# Reshaping a minibinder against a DUF4440 protein

The target is a DUF4440 domain-containing protein from Actinomycetota. Its site lies mostly across β-strands, where nonpolar side chains sit among histidines and charged groups.

Target sequence: MSAQDDAELVRRGYEAFIAGDMEWLNEHLHENVVWHVPGHNVTSGDYRGREDVLGFFAKAVQLALPEFEMHDIVASDDHVVALTTIRWRRNDNGETFQDRIGQVFHLLEGQVVEVWTMGEDLAGYDRFLEGAPA

The starting binder, 87 residues long: MKTFKLYVKFESNDEEYEFSFTIDADDEEEALKFADPFKDVVEKGAKNNPDSSLKLNGEIVKLVKDDDDDDDDVYVVEVDDDDDDDD

This is the structural model for those sequences.
């Protein structure tokens, strides 16, 4: 697949996540996928395998509704970097949080194999999730 | 195993981003390998993504855990060390 195809796949991934399209997400995760979630909050840690990663997606959306504003998306031979503003609203109390984040995706044959997340205020996200049910 | 904090600066559409992430690694060399994907994307990505204006603003910054007097033009950011230095 070309770098342009990889970038488009990642862009569609953000759309699928917002739409709750778990079938599309499952189809485009590699069976050995690893998703690294930074920080020290109820969602932090490494998620391994499709089921574990989809579980993380479901937990995150149960805690807070996300919105993404895409600023840029750039692909190399096998990696994609997406720069976004993510805005969260907690489902239990309506509190909001936003951060500018970068996510790095490693792709193999049209499937995501590994993901890293960077942020400008990761500690703020940890605080935003304080008191959330596990 | 130690915790490192790395900073990466990007510029896109006249906006500057300064991201950080934390990683657990055995040493600085292992920690810096996490910067390799970003370097690869910047070097190759502009050709493959004509609608993007992504630029690496300077070199990817390595995280310095201590106040070692190493040199150079590398952008250096100090962080609190592991022994709970409270000031």
């Amino acid at each position: 697949m070309s770098a342009q195809d990889d970038a488009e796949l990642v862009r569609r991934g953000y759309e699928a996540f917002i739409a709750g399209d778990m079938e599309w997400l499952n189809e485009h995760l590699h069976e050995n996928v690893v998703w690294h979630v930074p920080g020290h909050n109820v969602t932090s840690g490494d998620y391994r395998g499709r089921e574990d990663v989809l579980g993380f997606f479901a937990k995150a959306v149960q805690l807070a509704l996300p919105e993404f504003e895409m600023h840029d998306i750039v692909a190399s031979d096998d990696h994609v970097v997406a720069l976004t503003t993510i805005r969260w609203r907690r489902n239990d109390n309506g509190e909001t949080f936003q951060d500018r984040i970068g996510q790095v995706f490693h792709l193999l044959e049209g499937q995501v194999v590994e993901v890293w997340t960077m942020g400008e205020d990761l500690a703020g996200y940890d605080r935003f999730l304080e008191g959330a049910p596990a | 195993m130690k915790t490192f904090k790395l900073y990466v600066k990007f510029e896109s559409n006249d906006e500057e981003y300064e991201f950080s992430f934390t990683i657990d690694a055995d040493d600085e060399e292992e920690a810096l390998k996490f910067a390799d994907p970003f370097k690869d994307v910047v070097e190759k990505g502009a050709k493959n993504n004509p609608d993007s204006s992504l630029k690496l603003n300077g070199e990817i910054v390595k995280l310095v855990k201590d106040d070692d007097d190493d040199d150079d033009d590398v952008y250096v950011v100090e962080v609190d060390d592991d022994d709970d230095d409270d000031d």

The binder meets this surface mainly through its second strand, its first helix and the loop after that helix. Every structure and change in binding here is computed, and none is measured. Each mutant is made from the working design, the best so far, and compared with it.

## 1. F19T

Following F19T, how does the binder compare with the starting design? It is predicted to bind worse.

On the binder's second strand, F19 lies against target L83, R100 to G102 and M118 to E120. With threonine, the model finds no reliable placement for the binder. A small, polar side chain probably cannot cover this patch, and we keep the starting design.

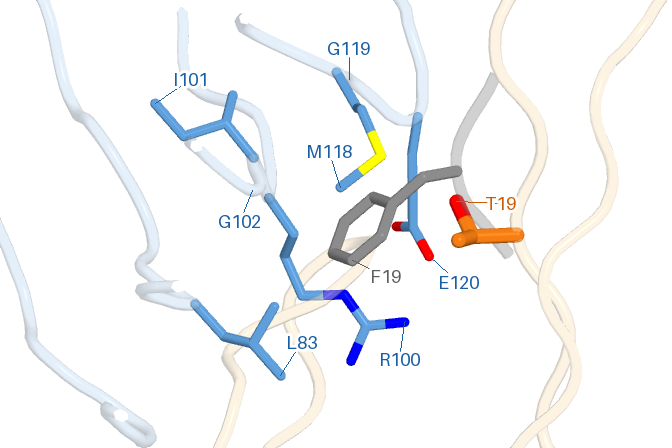
F19T laid onto the earlier pose near target L83, I101 and M118, with the old side chain gray, the new one orange and target residues blue. In every panel, a dashed line is a polar contact in that particular model; a bond that most other predictions lack is treated as absent in the text.

## 2. Y17W/F19L

In the model, does Y17W/F19L tighten or loosen the complex? It tightens it.

Tryptophan keeps tyrosine's contacts with target H71, L83 and R100. Leucine retains target I101 and M118 to E120 but gives up L83, R100 and G102. Some hydrogen bonds disappear elsewhere, while binder F38 gains target V81. The larger ring may complement its smaller neighbour, though neither can be credited alone. Both enter the working design.

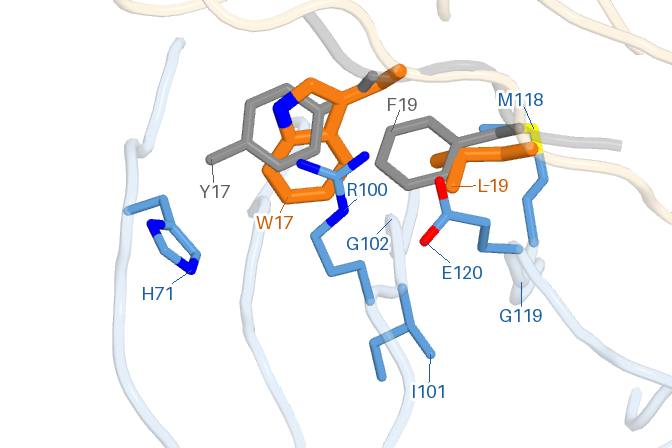
Y17W/F19L with target H71, R100, I101 and M118.

## 3. L19I

Is L19I beneficial, detrimental or neutral? Detrimental, the model predicts.

Isoleucine still touches target M118 to E120 but loses I101, while binder F38 gains target V104. The two side chains are equal in size, so shape is the likely issue: isoleucine branches closer to the backbone. Leucine stays.

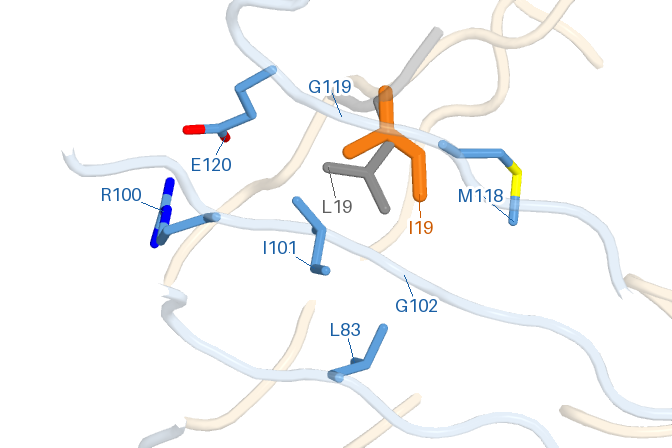
L19I beside target I101, M118, G119 and E120.

## 4. L19K/V41T

Would L19K/V41T tighten or loosen the grip on the target? Loosen it greatly, by prediction.

Binder L19 rests against target I101 and M118 to E120, and V41, on the first helix, against target V74 to S76, H79 and V81. The mutant cannot be placed with any certainty. Burying a charge and a hydroxyl in place of hydrocarbon is plausibly costly, and both are dropped.

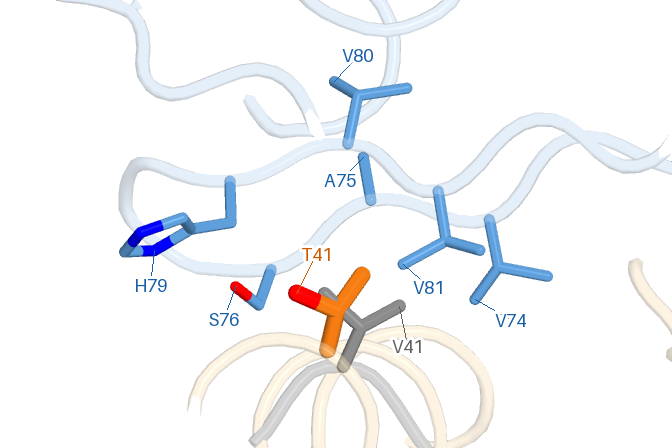
V41T with target V74, S76, H79 and V81.

## 5. E18N/P37W

Suppose E18N/P37W were present. Would this be a poorer binder? No, it is predicted to be a far better one.

Binder position 18 only grazes target G119 and E120 either way. On the helix, tryptophan meets target H79 and W116, as proline does, but probably offers those rings more surface, and removing proline may steady the helix. Elsewhere, binder F10 gains target M118 and S12 regains a hydrogen bond to target D72, while some nonpolar contacts lapse. Asparagine also removes a negative charge near target E120, so either substitution may contribute. We carry both forward.

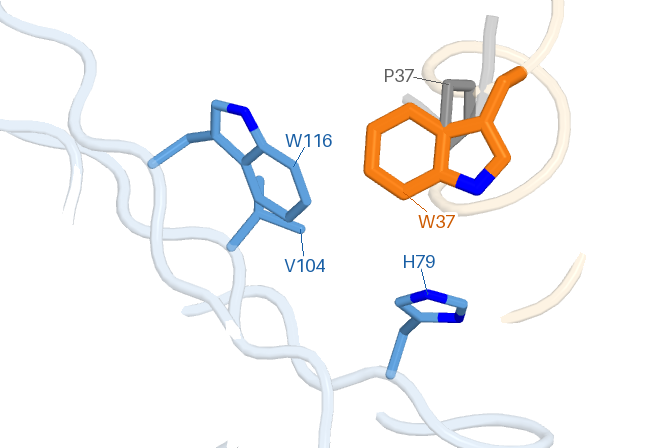
P37W with target H79, V104 and W116, the old binder laid onto the new pose.

## 6. W17Y/L19F

With W17Y/L19F restoring the original pair, how does binding compare with the working design? It is computed to be about the same.

Tyrosine loses target H71 and T84, while phenylalanine adds target L83, I101 and G102. The changes may offset each other, suggesting that the strand can carry its bulk at either position. We keep W17 and L19.

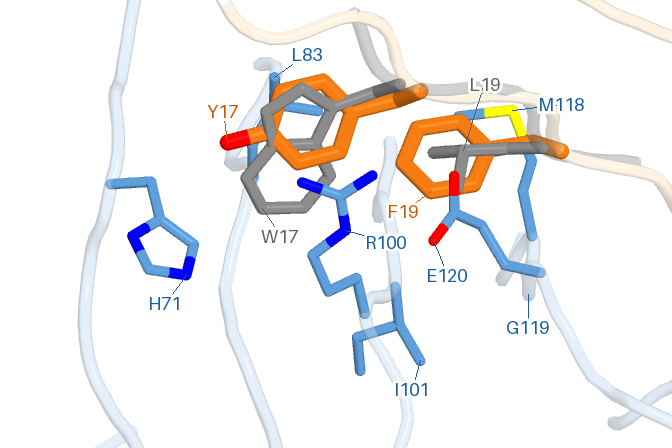
W17Y/L19F among target H71, L83, R100 and M118.

## 7. S20A/G45A

Does S20A/G45A tighten or loosen the modelled complex? It tightens it.

Binder position 20 keeps its hydrogen bond to target G119, which joins the two backbones and needs no serine hydroxyl. On the helix, glycine hardly reaches the target, whereas alanine settles against target V74 and A75. Its methyl may fill a gap and favor the helix, although the pair is not separated. Both are kept.

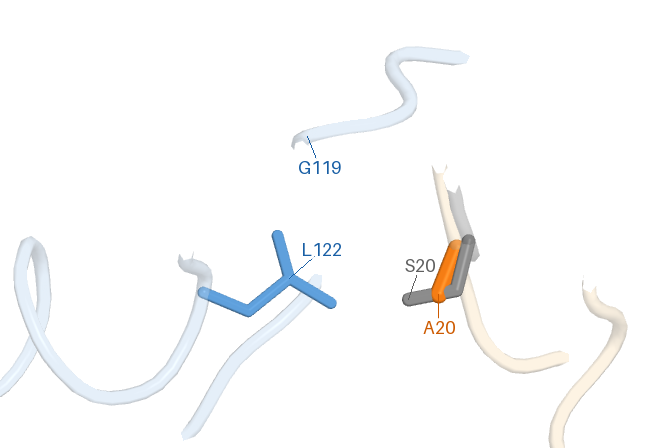
S20A beside target G119 and L122.

## 8. A45K/N48S

Should we call A45K/N48S beneficial, detrimental or neutral? Detrimental to predicted binding.

Lysine trades alanine's contact with target V74 and A75 for S76. Serine, shorter than asparagine, loses the hydrogen bond to the backbone of target A75. This end of the helix seems to depend on a close fit, and we keep neither substitution.

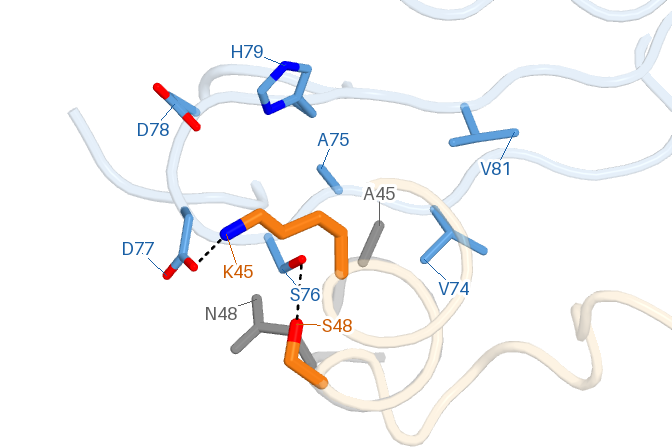
A45K/N48S facing target V74, A75 and S76.

## 9. L19I/S52V

Would L19I/S52V strengthen or weaken the hold on the target? Weaken it, in the model.

The binder shifts, and position 19 leaves target M118 and G119, touching R100 and E120. In the loop, valine contacts target D72 and V74 but cannot reproduce serine's hydrogen bond to D72. Binder V8 and F10 also lose target M118. Since L19I alone is unfavorable in an earlier design, valine's share is unclear. Both are dropped.

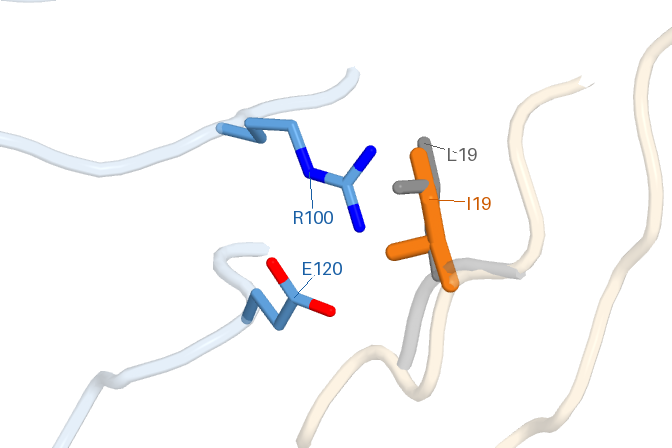
L19I near target R100 and E120, the old binder laid onto the new pose.

## 10. L19E/F34Y

Suppose we introduce L19E/F34Y. Does the binder become poorer? Yes, by prediction it does.

Glutamate forms hydrogen bonds to the target backbone at G102 and G119, but brings a negative charge near target E120, where leucine is neutral. On the helix, tyrosine keeps phenylalanine's contact with target W116 and adds a hydrogen bond. Repulsion and charge burial may outweigh the new bonds, though tyrosine could also contribute to the loss. The working design stands.

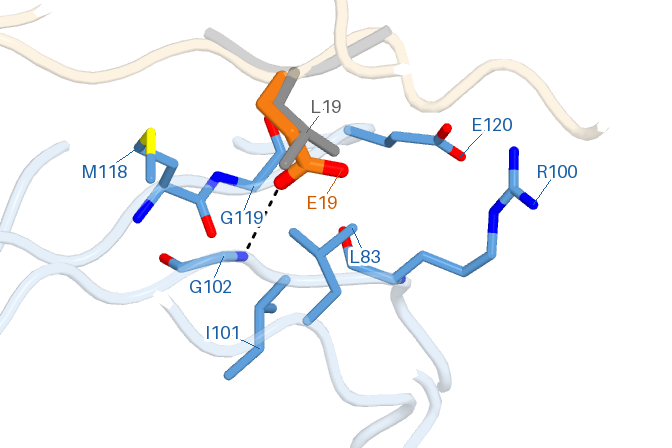
L19E with target G102, M118, G119 and E120.

## 11. A20G/F21W

After A20G/F21W, how does the mutant compare with the working design? It is expected to bind worse.

Glycine preserves the backbone bond to target G119 but may make the strand too flexible. Tryptophan keeps target P38 and M118 yet loses W116, and binder V8 loses target M118. A larger ring does not guarantee more contact. Neither substitution stays.

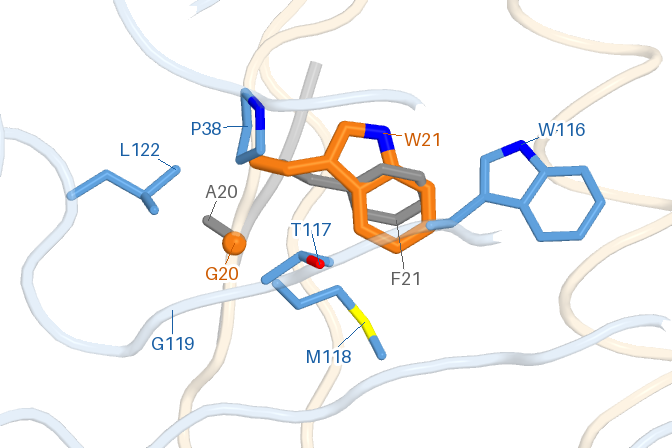
A20G/F21W near target P38, W116, M118 and G119.

## 12. V41K/N48V

In the computation, is the complex tighter or looser with V41K/N48V? Looser.

Lysine touches target H79, as V41 does, so those contacts explain little. At binder position 48, valine stays against target S76 but cannot hydrogen-bond to the A75 backbone. The earlier mutant containing N48S loses that bond too, suggesting that it matters. We leave both out.

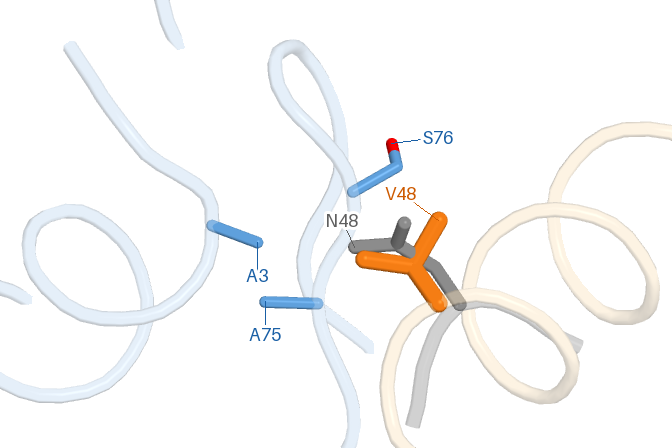
N48V with target A3, A75 and S76.

## 13. S12L

Is S12L helpful, harmful or neutral? Helpful, according to the model.

On the binder's first strand, serine hydrogen-bonds to target D72 and the H71 backbone. Leucine gives up these bonds and lies against the same residues, while binder L54 loses target D72. Hydrogen bonds must compete with water, so a snug hydrocarbon contact may be worth more here. S12L joins the working design.

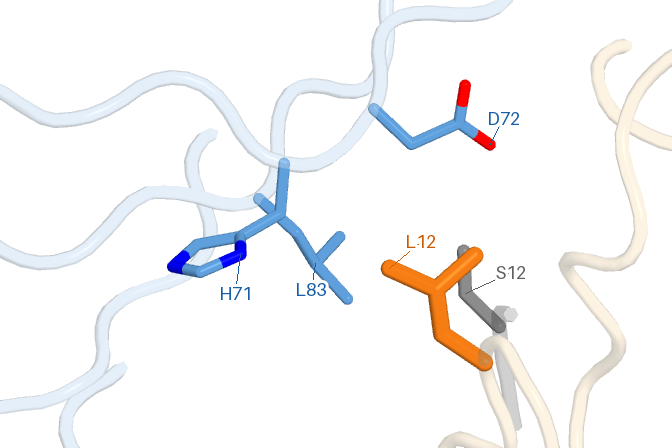
S12L beside target H71, D72 and L83.

## 14. Y75V

Would Y75V tighten or loosen the grip? Tighten it, the model predicts.

This position lies on the binder's fourth strand, where neither residue makes lasting contact with the target. The contacts do not explain the gain, though an effect on the binder's own fold is possible. We keep it.

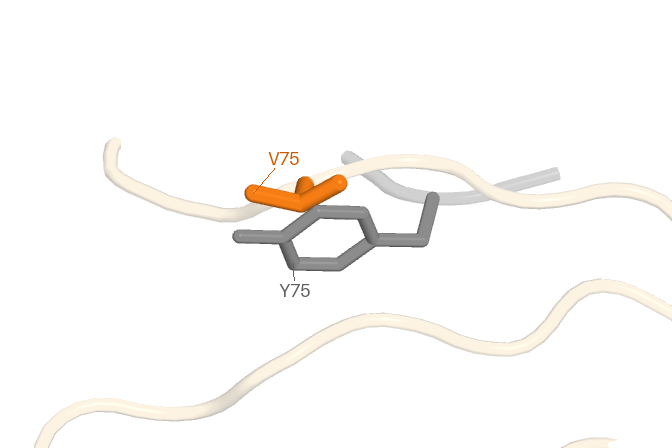
Y75V, with no target residue close enough to be drawn.

## 15. F21T

Suppose F21T were present. Would binding suffer? Yes, it is predicted to weaken.

Phenylalanine spans target P38, W116 and M118. Threonine keeps M118 and adds a hydrogen bond to the target's T117 backbone, while binder T22 gains one to the backbone of target G39. These apparently do not repay the lost ring contacts, and F21 stays.

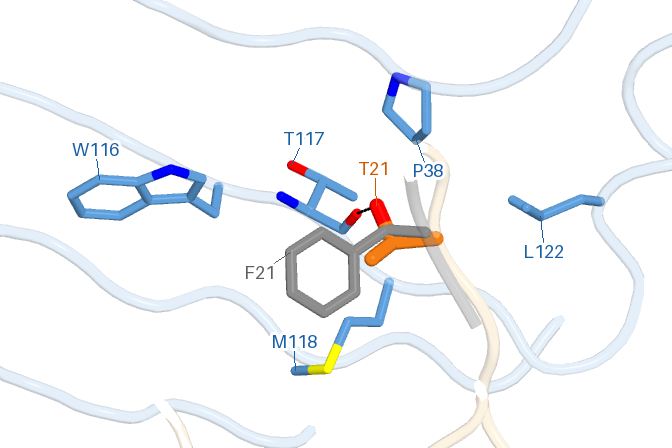
F21T with target P38, W116, T117 and M118.

## 16. F21T/F38M

Following F21T/F38M, how does binding compare with the working design? It is computed to be worse.

Threonine again trades target P38 and W116 for a backbone bond. On the helix, methionine keeps phenylalanine's partners, target V104 and M118, and binder D66 gains contact with target H40. Nothing here appears to make up for F21T, and methionine's own effect is unresolved. Both are dropped.

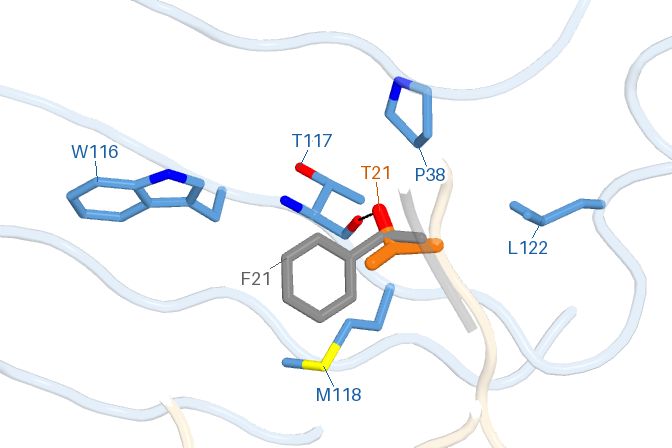
F21T in the double mutant, near target P38, W116, T117 and M118.

## 17. F34Y

Does F34Y alone tighten or loosen the modelled complex? It loosens it greatly.

Phenylalanine leans on target W116, whereas tyrosine here holds no consistent target contact. Its hydroxyl may be hard to accommodate. Tyrosine does bond to W116 in L19E/F34Y, so its placement seems to depend on the surrounding sequence, but neither mutant is favored. We retain F34.

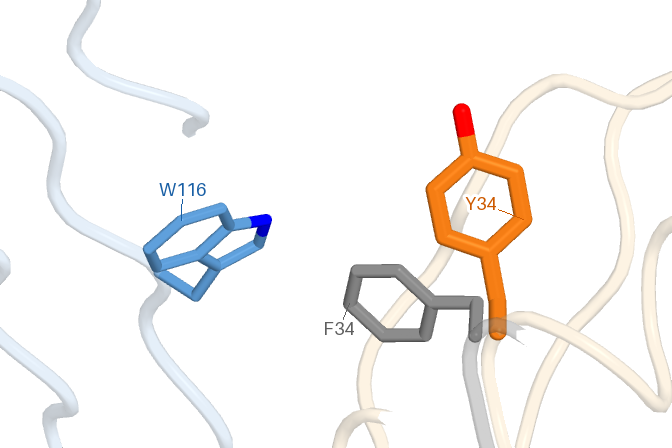
F34Y beside target W116.

## 18. K44R/L54E

Is K44R/L54E beneficial, detrimental or neutral? Strongly detrimental, by prediction.

On the helix, lysine only brushes the target, while arginine forms salt bridges with target D77 and D78. In the loop, however, glutamate abandons leucine's contact with target L83. Despite some new contacts elsewhere, binder W37 loses target H79 and binder N48 loses target S76. The lost packing probably outweighs the salt bridges, and we keep neither substitution.

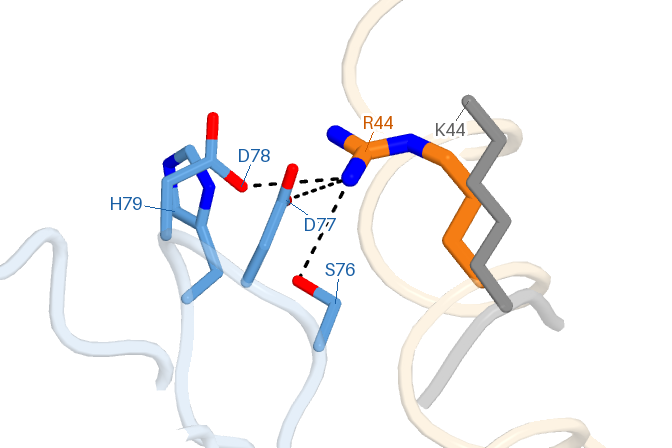
K44R with target S76, D77, D78 and H79.

## What does this target want?

The best design overall is mutant 14, carrying S12L/Y17W/E18N/F19L/S20A/P37W/G45A/Y75V. It is predicted to bind far better than the start, and its interface is modelled with confidence.

Final sequence: MKTFKLYVKFELNDEEWNLAFTIDADDEEEALKFADWFKDVVEKAAKNNPDSSLKLNGEIVKLVKDDDDDDDDVVVVEVDDDDDDDD

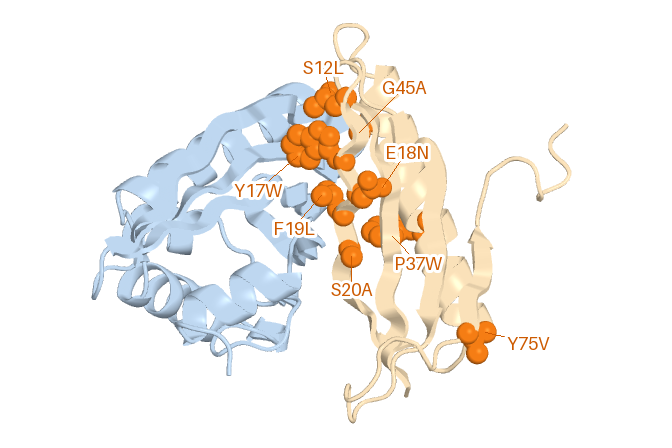
The whole final complex, with the target pale blue, the binder pale orange and the side chains that differ from the start as orange spheres.

The predictions favor broad nonpolar coverage of the target's strands. On the binder's strands, that means leucine at 12 against target H71 and D72, an aromatic ring at 17, and phenylalanine at 21 across target P38, W116 and M118. Position 19 suits leucine paired with W17, or phenylalanine paired with Y17. On the helix, F34 and W37 meet target W116, F38 covers target V104 and M118, V41 touches target H79, and a small alanine at 45 fits against target V74 and A75. Binder F10 and L54 cover target L83.

Polar contacts complete the favored interface: backbone bonds from binder E16 and A20 to target R100 and G119, a salt bridge from binder E15 to target R100, and hydrogen bonds from binder N48, N49 and S52 to target A75, I73 and D72.

The predictions argue against threonine or isoleucine at binder position 19, threonine at 21 and tyrosine at 34. With less certainty, because the substitutions come in pairs, they also disfavor charges at 19, 41, 45 and 54, and replacing N48. They generally favor preserving a close nonpolar fit over trading it for a new hydrogen bond or salt bridge.